The site on this target, a response regulator transcription factor from Ignavibacteria, poses a problem of mixed chemistry. Its helices expose methionines and other nonpolar side chains beside charged ones, and the neighbouring loops add more polar groups. A binder has to cover this patch while making up for the water it strips away.

The binder here is a nanobody of 118 residues, and a script chooses the swaps. Each trial is built on the working design, meaning the best so far, and is compared with it. All structures and all effects on binding come from a predictive model, with nothing measured at the bench.

Target sequence: MRSLKILIADDYEPFRIELAEFLKSQEGFEVSAQVRDGLEAIALIPVLRPDIVLMDIGMPRLNGIEAARKIKEEFPHTKIVFVTVHEDVTYKAMAEMLHVDSYVCKSSLKQDLPKVLSEIKAGLLTNAD

Starting nanobody: QVQLVETGGGLVQAGGSLRLSCATSGFTFSRYIMGWYRQAPGKERELVASIFPDGTALYADSVKGRFTISRDNAKNTISLEMNSLKPDDTAVYYCNIVKNSLRGGGNWGQGTQVTVSS

The predicted pose of the binder on its target:
């Protein structure tokens, strides 16, 4: 089974680098790209065909809410996980309304993200017609 | 300055309907995702419906199928048509920009009271 490909979209470079390094320790996943905003993420999805997009909400040019809507419309099989500092009930409500696959706070990332990724991996491996 | 004026609330019996309206000024309305929020006594304000600049609407599960959000970019207004109202819909209703980023806060209108009796 090949590793699942992850695209990281976050405008804060130190976090992107730290997250990519953390993901190296997670079996079955690889980071295929890191981008700074939602427009770059959307442009790269058809080229890189990531299985999962880890996306921050507060990105420049095209924010994560707008990016997630476009991705769900154009690439409905791409899994989206929001990874953000934000505990705003409005942003969580928007994520639920958009049916993104998960929402993870950066403050609990090391505890929560591995569980979310494992659940997504299990769902993708058990797909049956 | 940003101004938001909600109208159309009132007292209705369960199963009834209301139409809320929101007049806005002081910002480029057509560029923003707009939303209707509600706040019941003792609870946090919650987003129940949102509408993108292109008219795409999204709803909380609790109101989906009963509420319809719409916008008029020429008049800088949004509306919320509420049907099949339930006592649990009782709240003060507010409109605002659906904010993205850490720019919390901002201006809120006075809201409009919706009361649904059994």
């Amino acid at each position: 089974m090949r590793s699942l490909k992850i695209l990281i979209a976050d405008d804060y470079e130190p976090f992107r680098i730290e997250l990519a390094e953390f993901l190296k320790s997670q079996e079955g996943f690889e980071v295929s790209a890191q981008v700074r905003d939602g427009l770059e993420a959307i442009a790269l999805i058809p080229v890189l065909r990531p299985d999962i997009v880890l996306m921050d909400i507060g990105m420049p040019r095209l924010n994560g809410i707008e990016a997630a809507r476009k991705i769900k419309e154009e690439f409905p099989h791409t899994k989206i996980v929001f990874v953000t500092v934000h505990e705003d009930v409005t942003y969580k409500a928007m994520a639920e309304m958009l049916h993104v696959d998960s929402y993870v706070c950066k403050s609990s990332l090391k505890q929560d993200l591995p569980k979310v990724l494992s659940e997504i991996k299990a769902g993708l491996l058990t797909n049956a017609d | 300055q940003v101004q938001l004026v909600e109208t159309g609330g009132g007292l209705v019996q369960a199963g009834g309907s209301l139409r809320l309206s929101c007049a806005t000024s002081g910002f480029t309305f057509s560029r923003y995702i707009m939303g209707w929020y509600r706040q019941a006594p003792g609870k946090e304000r919650e987003l129940v419906a949102s509408i993108f600049p292109d008219g795409t609407a999204l709803y909380a599960d609790s109101v989906k199928g009963r509420f319809t959000i719409s916008r008029d970019n020429a008049k800088n207004t949004i509306s919320l048509e509420m049907n099949s109202l339930k006592p649990d819909d009782t709240a003060v209703y507010y409109c605002n920009i659906v904010k993205n980023s850490l720019r919390g806060g901002g201006n809120w209108g006075q809201g409009t009271q919706v009361t649904v009796s059994s």

Numbering runs sequentially along each chain and does not follow an antibody scheme. At the start, the binder's CDR2 loop lies across the target's helices, with Ser50 against target Met94, Phe52 against Ile65, Glu66, Arg69 and Met94, and Leu58 against Met97 and Leu98. Binder Asp54 and Thr56 both engage target Arg69. In CDR3, Val98, Asn100 and Leu102 meet target Met94, Tyr91 and His86, respectively. From the framework, Tyr37 rests on target Thr90, and Leu47 on Ala93, Met94 and Met97. Every swap below is made in the binder.

Trial 1 changes phenylalanine 52 to leucine, threonine 56 to valine and leucine 58 to phenylalanine. Phe52 and Leu58 hold the helix contacts just described, and Thr56 hydrogen-bonds to target Arg69. Predicted affinity falls. The model cannot place this variant reliably, so its contacts are unknown. Valine lacks the hydroxyl for that hydrogen bond, but any of the three swaps could be responsible.

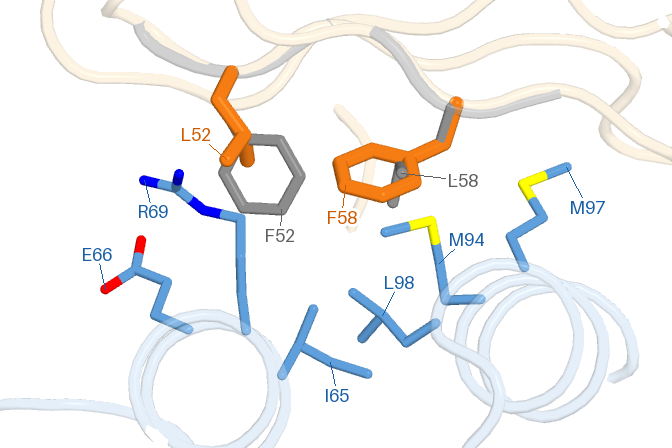
Phenylalanine 52 to leucine and leucine 58 to phenylalanine are overlaid on the earlier pose near target Ile65, Arg69, Met94 and Met97, with old side chains gray, new ones orange and target residues blue. Here and below, any dashes link polar atoms that lie close in one sampled model; the text counts only contacts that most of the models share.

Trial 2 changes serine 50 to phenylalanine and threonine 56 to leucine. The serine touches target Met94, while the threonine lies against target Arg69 and hydrogen-bonds to it. The variant scores above the start and becomes the working design. Phe50 reaches both Met94 and Met97, Leu56 stays against Arg69 without the hydrogen bond, and binder Phe52 gives up its contact with Met94. Flexible methionine side chains fit well around aromatic rings, a plausible source of the gain, although the two swaps are not tested apart.

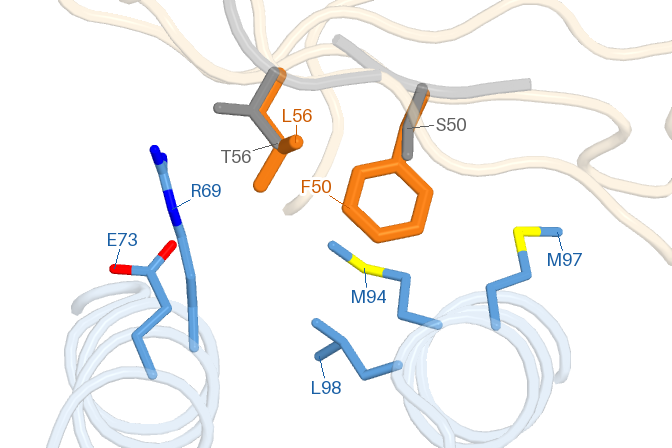
Serine 50 to phenylalanine and threonine 56 to leucine, with target Arg69, Met94, Met97 and Leu98.

Trial 3 swaps tyrosine 59 to phenylalanine and leucine 102 to phenylalanine. Tyr59 grazes target Met97, and in the working design Leu102 rests on target Tyr91. Predicted affinity is essentially unchanged, and neither swap is kept. Phe59 still only grazes Met97, and Phe102 finds no lasting partner, which suggests that the leucine's contact with Tyr91 is worth little.

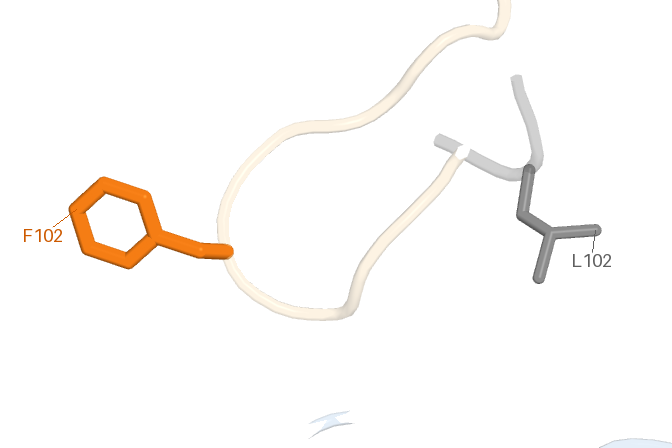
Leucine 102 to phenylalanine, with the old binder overlaid on the new pose and no target residue near enough to draw.

Trial 4 takes phenylalanine 52 to arginine, leucine 58 to valine and serine 101 to proline. Phe52 now sits against target Ile65, Glu66 and Arg69, Leu58 touches target Leu98, and Ser101 has no stable contact. The result scores far below the working design, and no dependable binding geometry emerges. An arginine beside target Arg69 could be repelled, and proline could distort CDR3, but both ideas are conjecture.

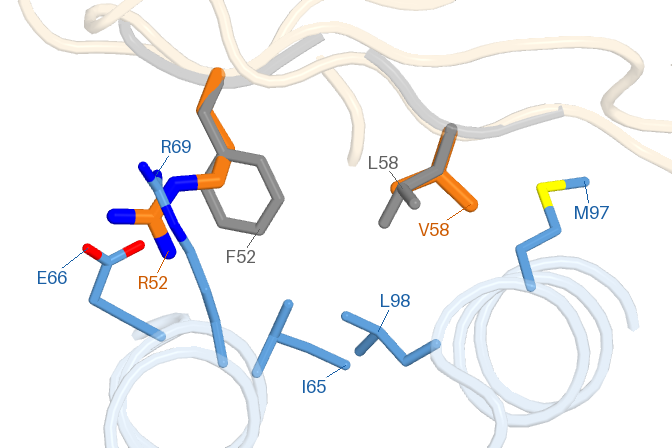
Phenylalanine 52 to arginine and leucine 58 to valine, overlaid on the earlier pose beside target Ile65, Glu66, Arg69 and Leu98.

Trial 5 changes aspartate 54 to asparagine and leucine 56 to asparagine. Both old residues meet target Arg69, the aspartate through a salt bridge and the leucine through packing. These swaps are expected to reduce affinity. Both asparagines only brush the arginine, although binder Phe50 picks up target Ile65. Arginine offers a charged tip on a hydrocarbon stem, and a small neutral amide probably suits each part less well than the residue it replaces.

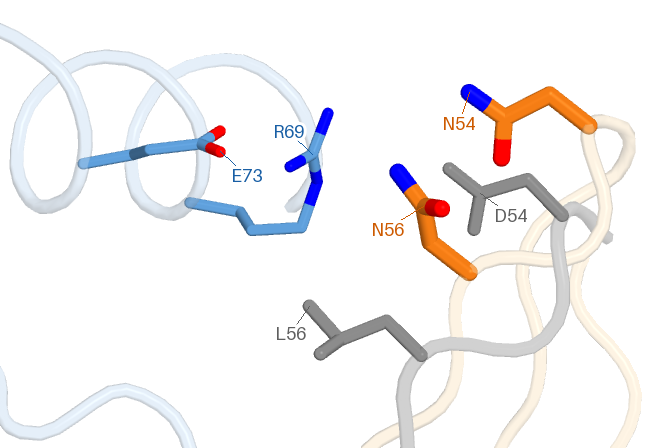
Aspartate 54 to asparagine and leucine 56 to asparagine, with target Arg69 and Glu73.

Trial 6 combines isoleucine 33 to leucine, phenylalanine 52 to glutamate and lysine 99 to methionine. Ile33, in CDR1, shares target Ile65 with Phe52, while Lys99, in CDR3, lies against target Tyr91. Predicted affinity falls sharply, and the binder's position becomes uncertain. One possible cost is a carboxylate placed between the target's nonpolar Ile65 and like-charged Glu66.

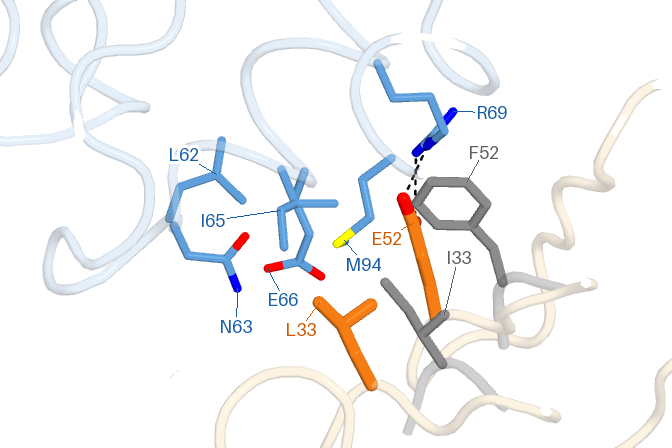
Phenylalanine 52 to glutamate and isoleucine 33 to leucine, near target Ile65, Glu66, Arg69 and Met94.

Trial 7 swaps phenylalanine 52 to isoleucine and valine 98 to leucine. The ring covers target Ile65, Glu66 and Arg69, and the valine touches target Met94. A large drop in predicted affinity follows, with no trustworthy structure to inspect. Both positions stay nonpolar, so shape seems a likelier cause than polarity.

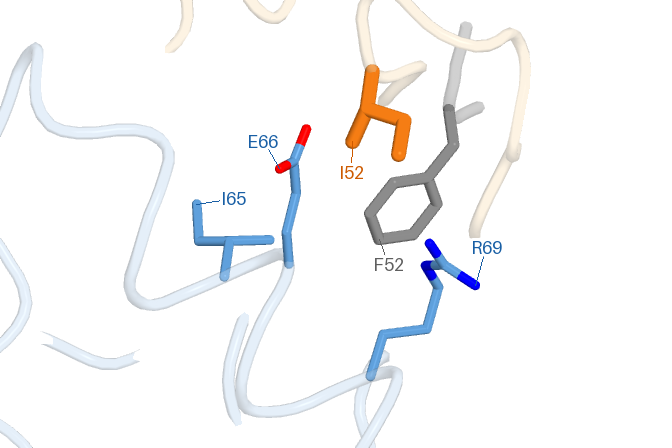
Phenylalanine 52 to isoleucine, facing target Ile65, Glu66 and Arg69.

Trial 8 changes phenylalanine 50 to lysine and leucine 56 to phenylalanine. Phe50 covers target Met94 and Met97, and Leu56 leans on target Arg69. The pair is expected to reduce affinity greatly, and the model settles on no clear arrangement. Burying a lysine charge among methionines would be costly, though the bulkier residue at 56 may also contribute.

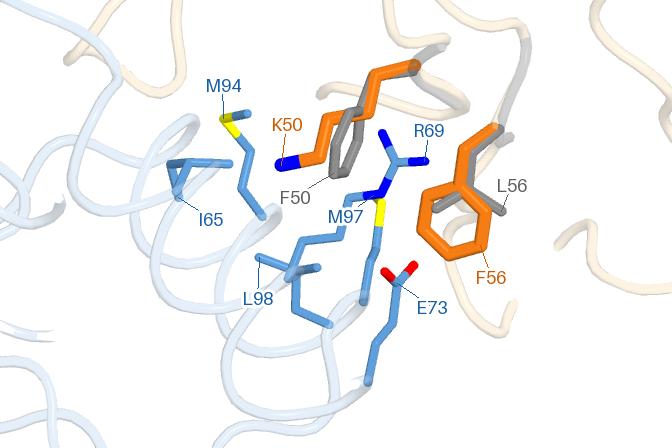
Phenylalanine 50 to lysine and leucine 56 to phenylalanine, overlaid on the earlier pose with target Arg69, Met94 and Met97.

Trial 9 pairs aspartate 54 to asparagine with leucine 102 to alanine. Asp54 forms the salt bridge to target Arg69, and Leu102 touches target Tyr91. This variant scores below the working design. Asn54 hardly reaches the arginine, and Ala102 makes no consistent contact. Since trial 3 loses the same Tyr91 contact at no evident cost, and trial 5 shares the asparagine, the missing salt bridge is the likelier explanation.

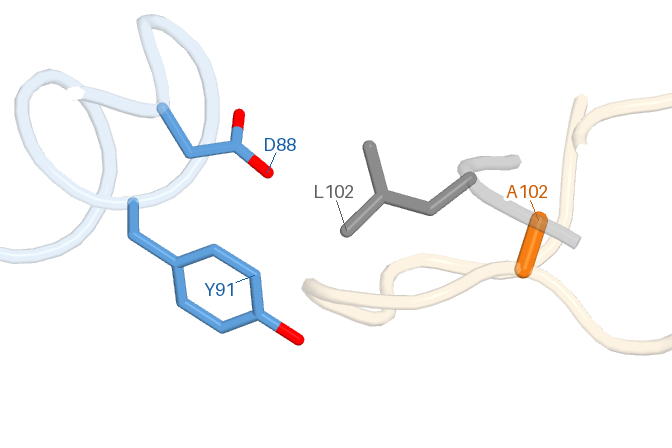
Leucine 102 to alanine, with target Asp88 and Tyr91.

Trial 10 takes phenylalanine 52 to leucine and leucine 102 to valine. The former contacts target Ile65, Glu66 and Arg69, and the latter target Tyr91. Predicted affinity falls, and the modelled complex is too uncertain to read. Leucine at 52 also appears in trial 1, so it may fill this space less well in these surroundings, but neither trial isolates it.

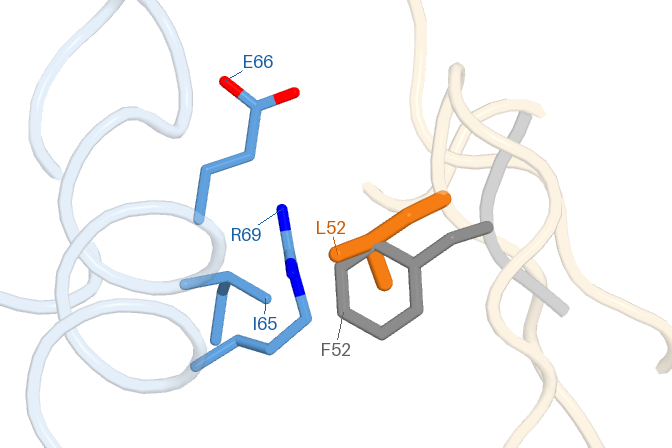
Phenylalanine 52 to leucine, beside target Ile65, Glu66 and Arg69.

Trial 11 changes phenylalanine 52 to glutamine and leucine 58 to methionine. Phe52 lies on the target helix bearing Ile65, and Leu58 on target Leu98. The variant scores far below the working design and cannot be positioned with confidence. A polar amide may be poor cover for Ile65, while the methionine's share in the loss is unknown.

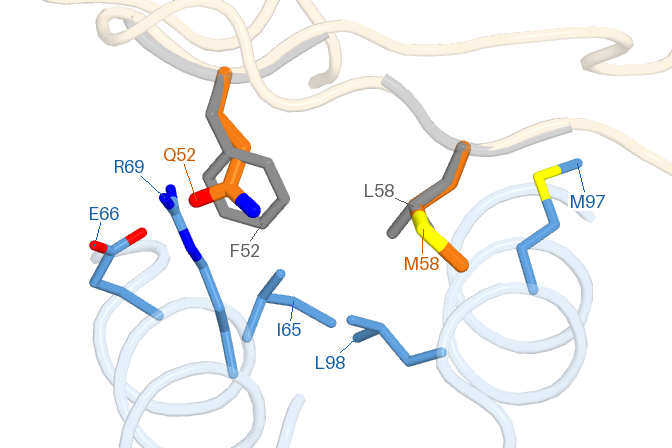
Phenylalanine 52 to glutamine and leucine 58 to methionine, overlaid on the earlier pose near target Ile65, Arg69, Met97 and Leu98.

Trial 12 swaps phenylalanine 50 to asparagine, phenylalanine 52 to threonine and leucine 58 to isoleucine. Together the old residues span target Ile65, Glu66, Arg69, Met94, Met97 and Leu98. Expected affinity falls steeply. No new contacts can be assigned, but exchanging two rings for small polar groups presumably removes much of CDR2's nonpolar face.

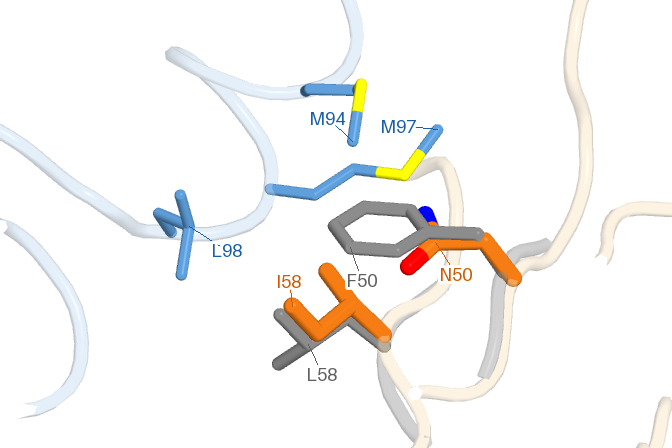
Phenylalanine 50 to asparagine and leucine 58 to isoleucine, overlaid on the earlier pose with target Met94, Met97 and Leu98.

Trial 13 changes phenylalanine 52 to alanine and valine 98 to alanine. Their target partners are Ile65, Glu66 and Arg69 for the ring, and Met94 for the valine. The swaps are expected to reduce affinity by a wide margin. The binding mode is unresolved, though lone methyl groups would probably leave gaps against both helices.

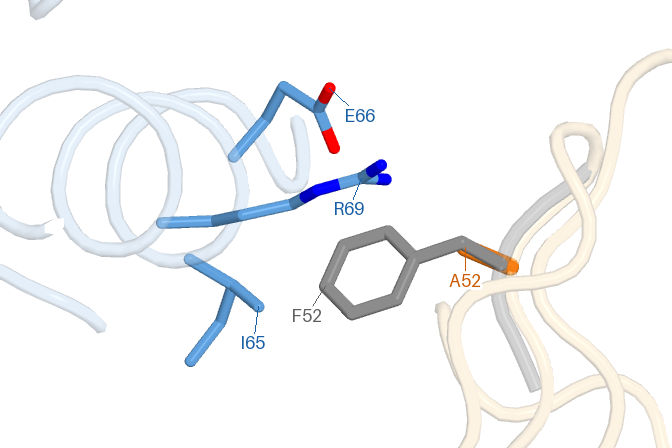
Phenylalanine 52 to alanine, overlaid on the earlier pose next to target Ile65, Glu66 and Arg69.

Trial 14 combines phenylalanine 52 to asparagine, leucine 56 to methionine and tyrosine 59 to arginine. Phe52 and Leu56 both touch target Arg69, and Tyr59 skims target Met97. It scores far below the working design, with no reliable placement. The result fits the other large losses that include a polar residue at 52, although each of those also carries additional swaps.

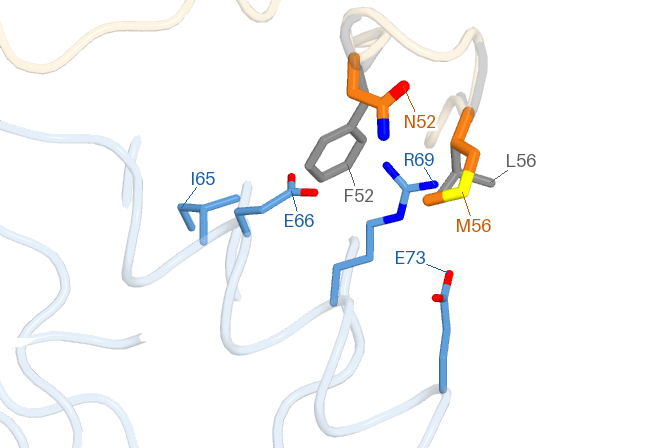
Phenylalanine 52 to asparagine and leucine 56 to methionine, overlaid on the earlier pose with target Ile65, Glu66, Arg69 and Glu73.

Trial 15 takes phenylalanine 52 to isoleucine and lysine 99 to methionine. Phe52 has its usual three target partners, and Lys99 rests on target Tyr91. Predicted affinity falls, and the geometry is again in doubt. The loss is milder than with the same isoleucine in trial 7, hinting that methionine at 99 is easier to accommodate than leucine at 98.

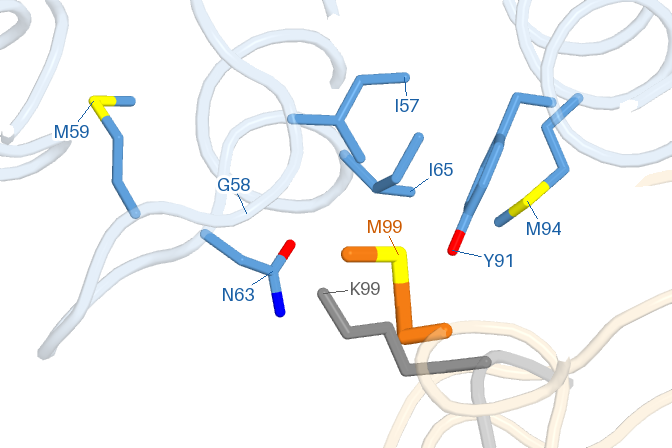
Lysine 99 to methionine, among target Ile57, Asn63, Ile65, Tyr91 and Met94.

Trial 16 changes lysine 99 to aspartate and glycine 104 to proline. Lys99 lies against target Tyr91, while Gly104 has no persistent target contact. Predicted affinity rises, and both swaps join those of trial 2 in the working design. Asp99 keeps the packing against Tyr91 and adds a hydrogen bond to it, and binder Asn100 gains one to target Asp88. Pro104 still has no settled partner. The gain may come from the new hydrogen bonds, from proline stiffening CDR3, or from both.

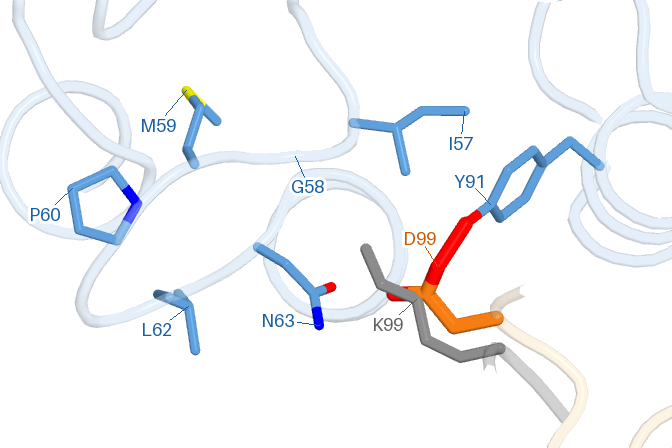
Lysine 99 to aspartate, with target Ile57, Gly58, Asn63 and Tyr91.

Trial 17 swaps isoleucine 33 to valine, phenylalanine 50 to serine and serine 101 to lysine. In the current model Ile33 touches target Met94, Phe50 covers target Met94, Met97 and Leu98, and Ser101 just brushes target Tyr91. The variant scores below the working design. Ser50 retains only Met94, Val33 grazes target Glu66, and Lys101 hydrogen-bonds to the backbone of target Gly58. Elsewhere in the binder, Leu47 and Phe52 pick up Met94, Phe52 loses Leu98, and Asn100 settles against Tyr91. These additions apparently fail to repay the lost nonpolar cover, in line with trial 2.

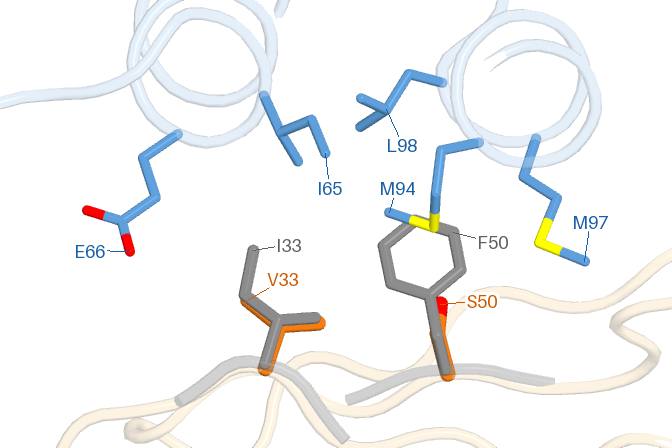
Phenylalanine 50 to serine and isoleucine 33 to valine, near target Ile65, Glu66, Met94, Met97 and Leu98.

Trial 18 changes phenylalanine 52 to leucine, valine 98 to isoleucine and asparagine 100 to valine. Phe52 touches target Ile65, Glu66, Arg69 and Leu98, and Val98 touches target Met94. Asn100 has a hydrogen bond to target Asp88 and a backbone hydrogen bond with target Tyr91. The combination is expected to enhance affinity and is kept.

Val100 gives up those bonds, nestles against target Ile57, Asn63 and Tyr91, and forms a backbone hydrogen bond with target His86. Ile98 reaches target Thr90 as well as Met94. Leu52 holds only Glu66 and Arg69, but binder Phe50 takes over Ile65 and binder Pro53 meets Glu66. Binder Asp99 trades its earlier hydrogen bond to Tyr91 for a backbone one. Because leucine at 52 accompanies losses in trials 1 and 10, the broader CDR3 packing plausibly drives the gain, though no swap is isolated.

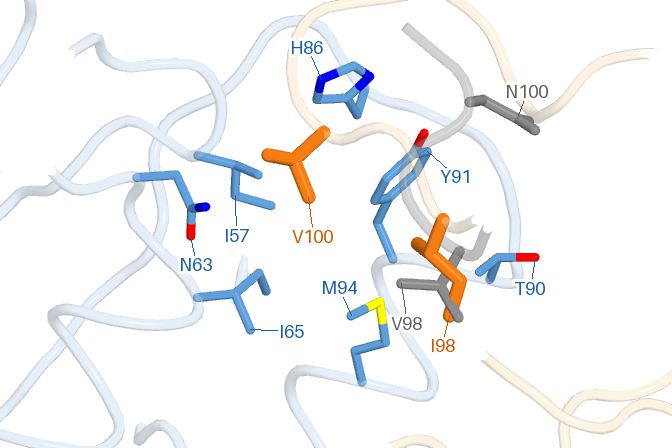
Asparagine 100 to valine and valine 98 to isoleucine, with the old binder overlaid on the new pose near target Ile57, Asn63, His86, Thr90, Tyr91 and Met94.

The design from trial 18 is the best overall. It scores far above the start, and its interface is modelled with confidence. It carries Phe50 and Leu56 from trial 2, Asp99 and Pro104 from trial 16, and Leu52, Ile98 and Val100 from trial 18. In this complex, Pro104 also rests on target Asp88.

Final nanobody: QVQLVETGGGLVQAGGSLRLSCATSGFTFSRYIMGWYRQAPGKERELVAFILPDGLALYADSVKGRFTISRDNAKNTISLEMNSLKPDDTAVYYCNIIDVSLRPGGNWGQGTQVTVSS

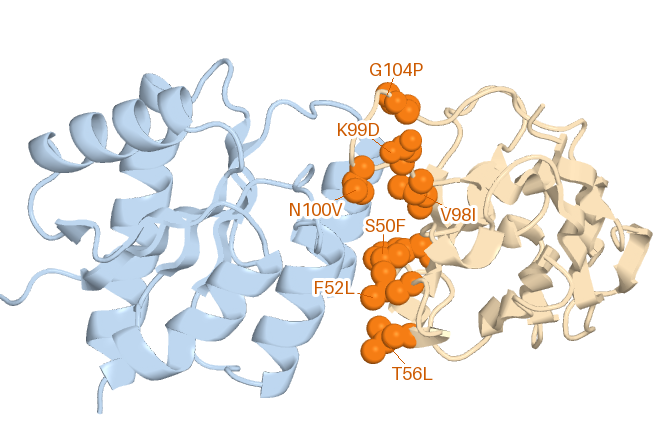
The whole final complex, with the target pale blue, the binder pale orange and the side chains that differ from the start as orange spheres.

Against this target, the predictions favor broad nonpolar cover over Ile65, Met94, Met97 and Leu98. A phenylalanine at binder position 50 reaches all four, supported by Ile33, Leu47 and Leu58. At target Arg69, they favor a negative charge at binder position 54, with leucines at 52 and 56 alongside. In CDR3, the preferred combination has branched nonpolar residues at 98 and 100, the first on target Thr90 and Met94 and the second among target Ile57, Asn63 and Tyr91. These come with Asp99, Pro104 and backbone hydrogen bonds to target Tyr91 and His86.

The predictions disfavor variants that neutralize binder Asp54, put a polar or charged residue at 50, or put a polar, charged or very small one at 52. Position 52 appears to need a sizeable nonpolar side chain whose fit depends on its neighbours: both isoleucine variants lose ground, and leucine is carried forward only with the remodelled CDR3. Since every trial changes several residues, these preferences are best supported in the combinations modelled here.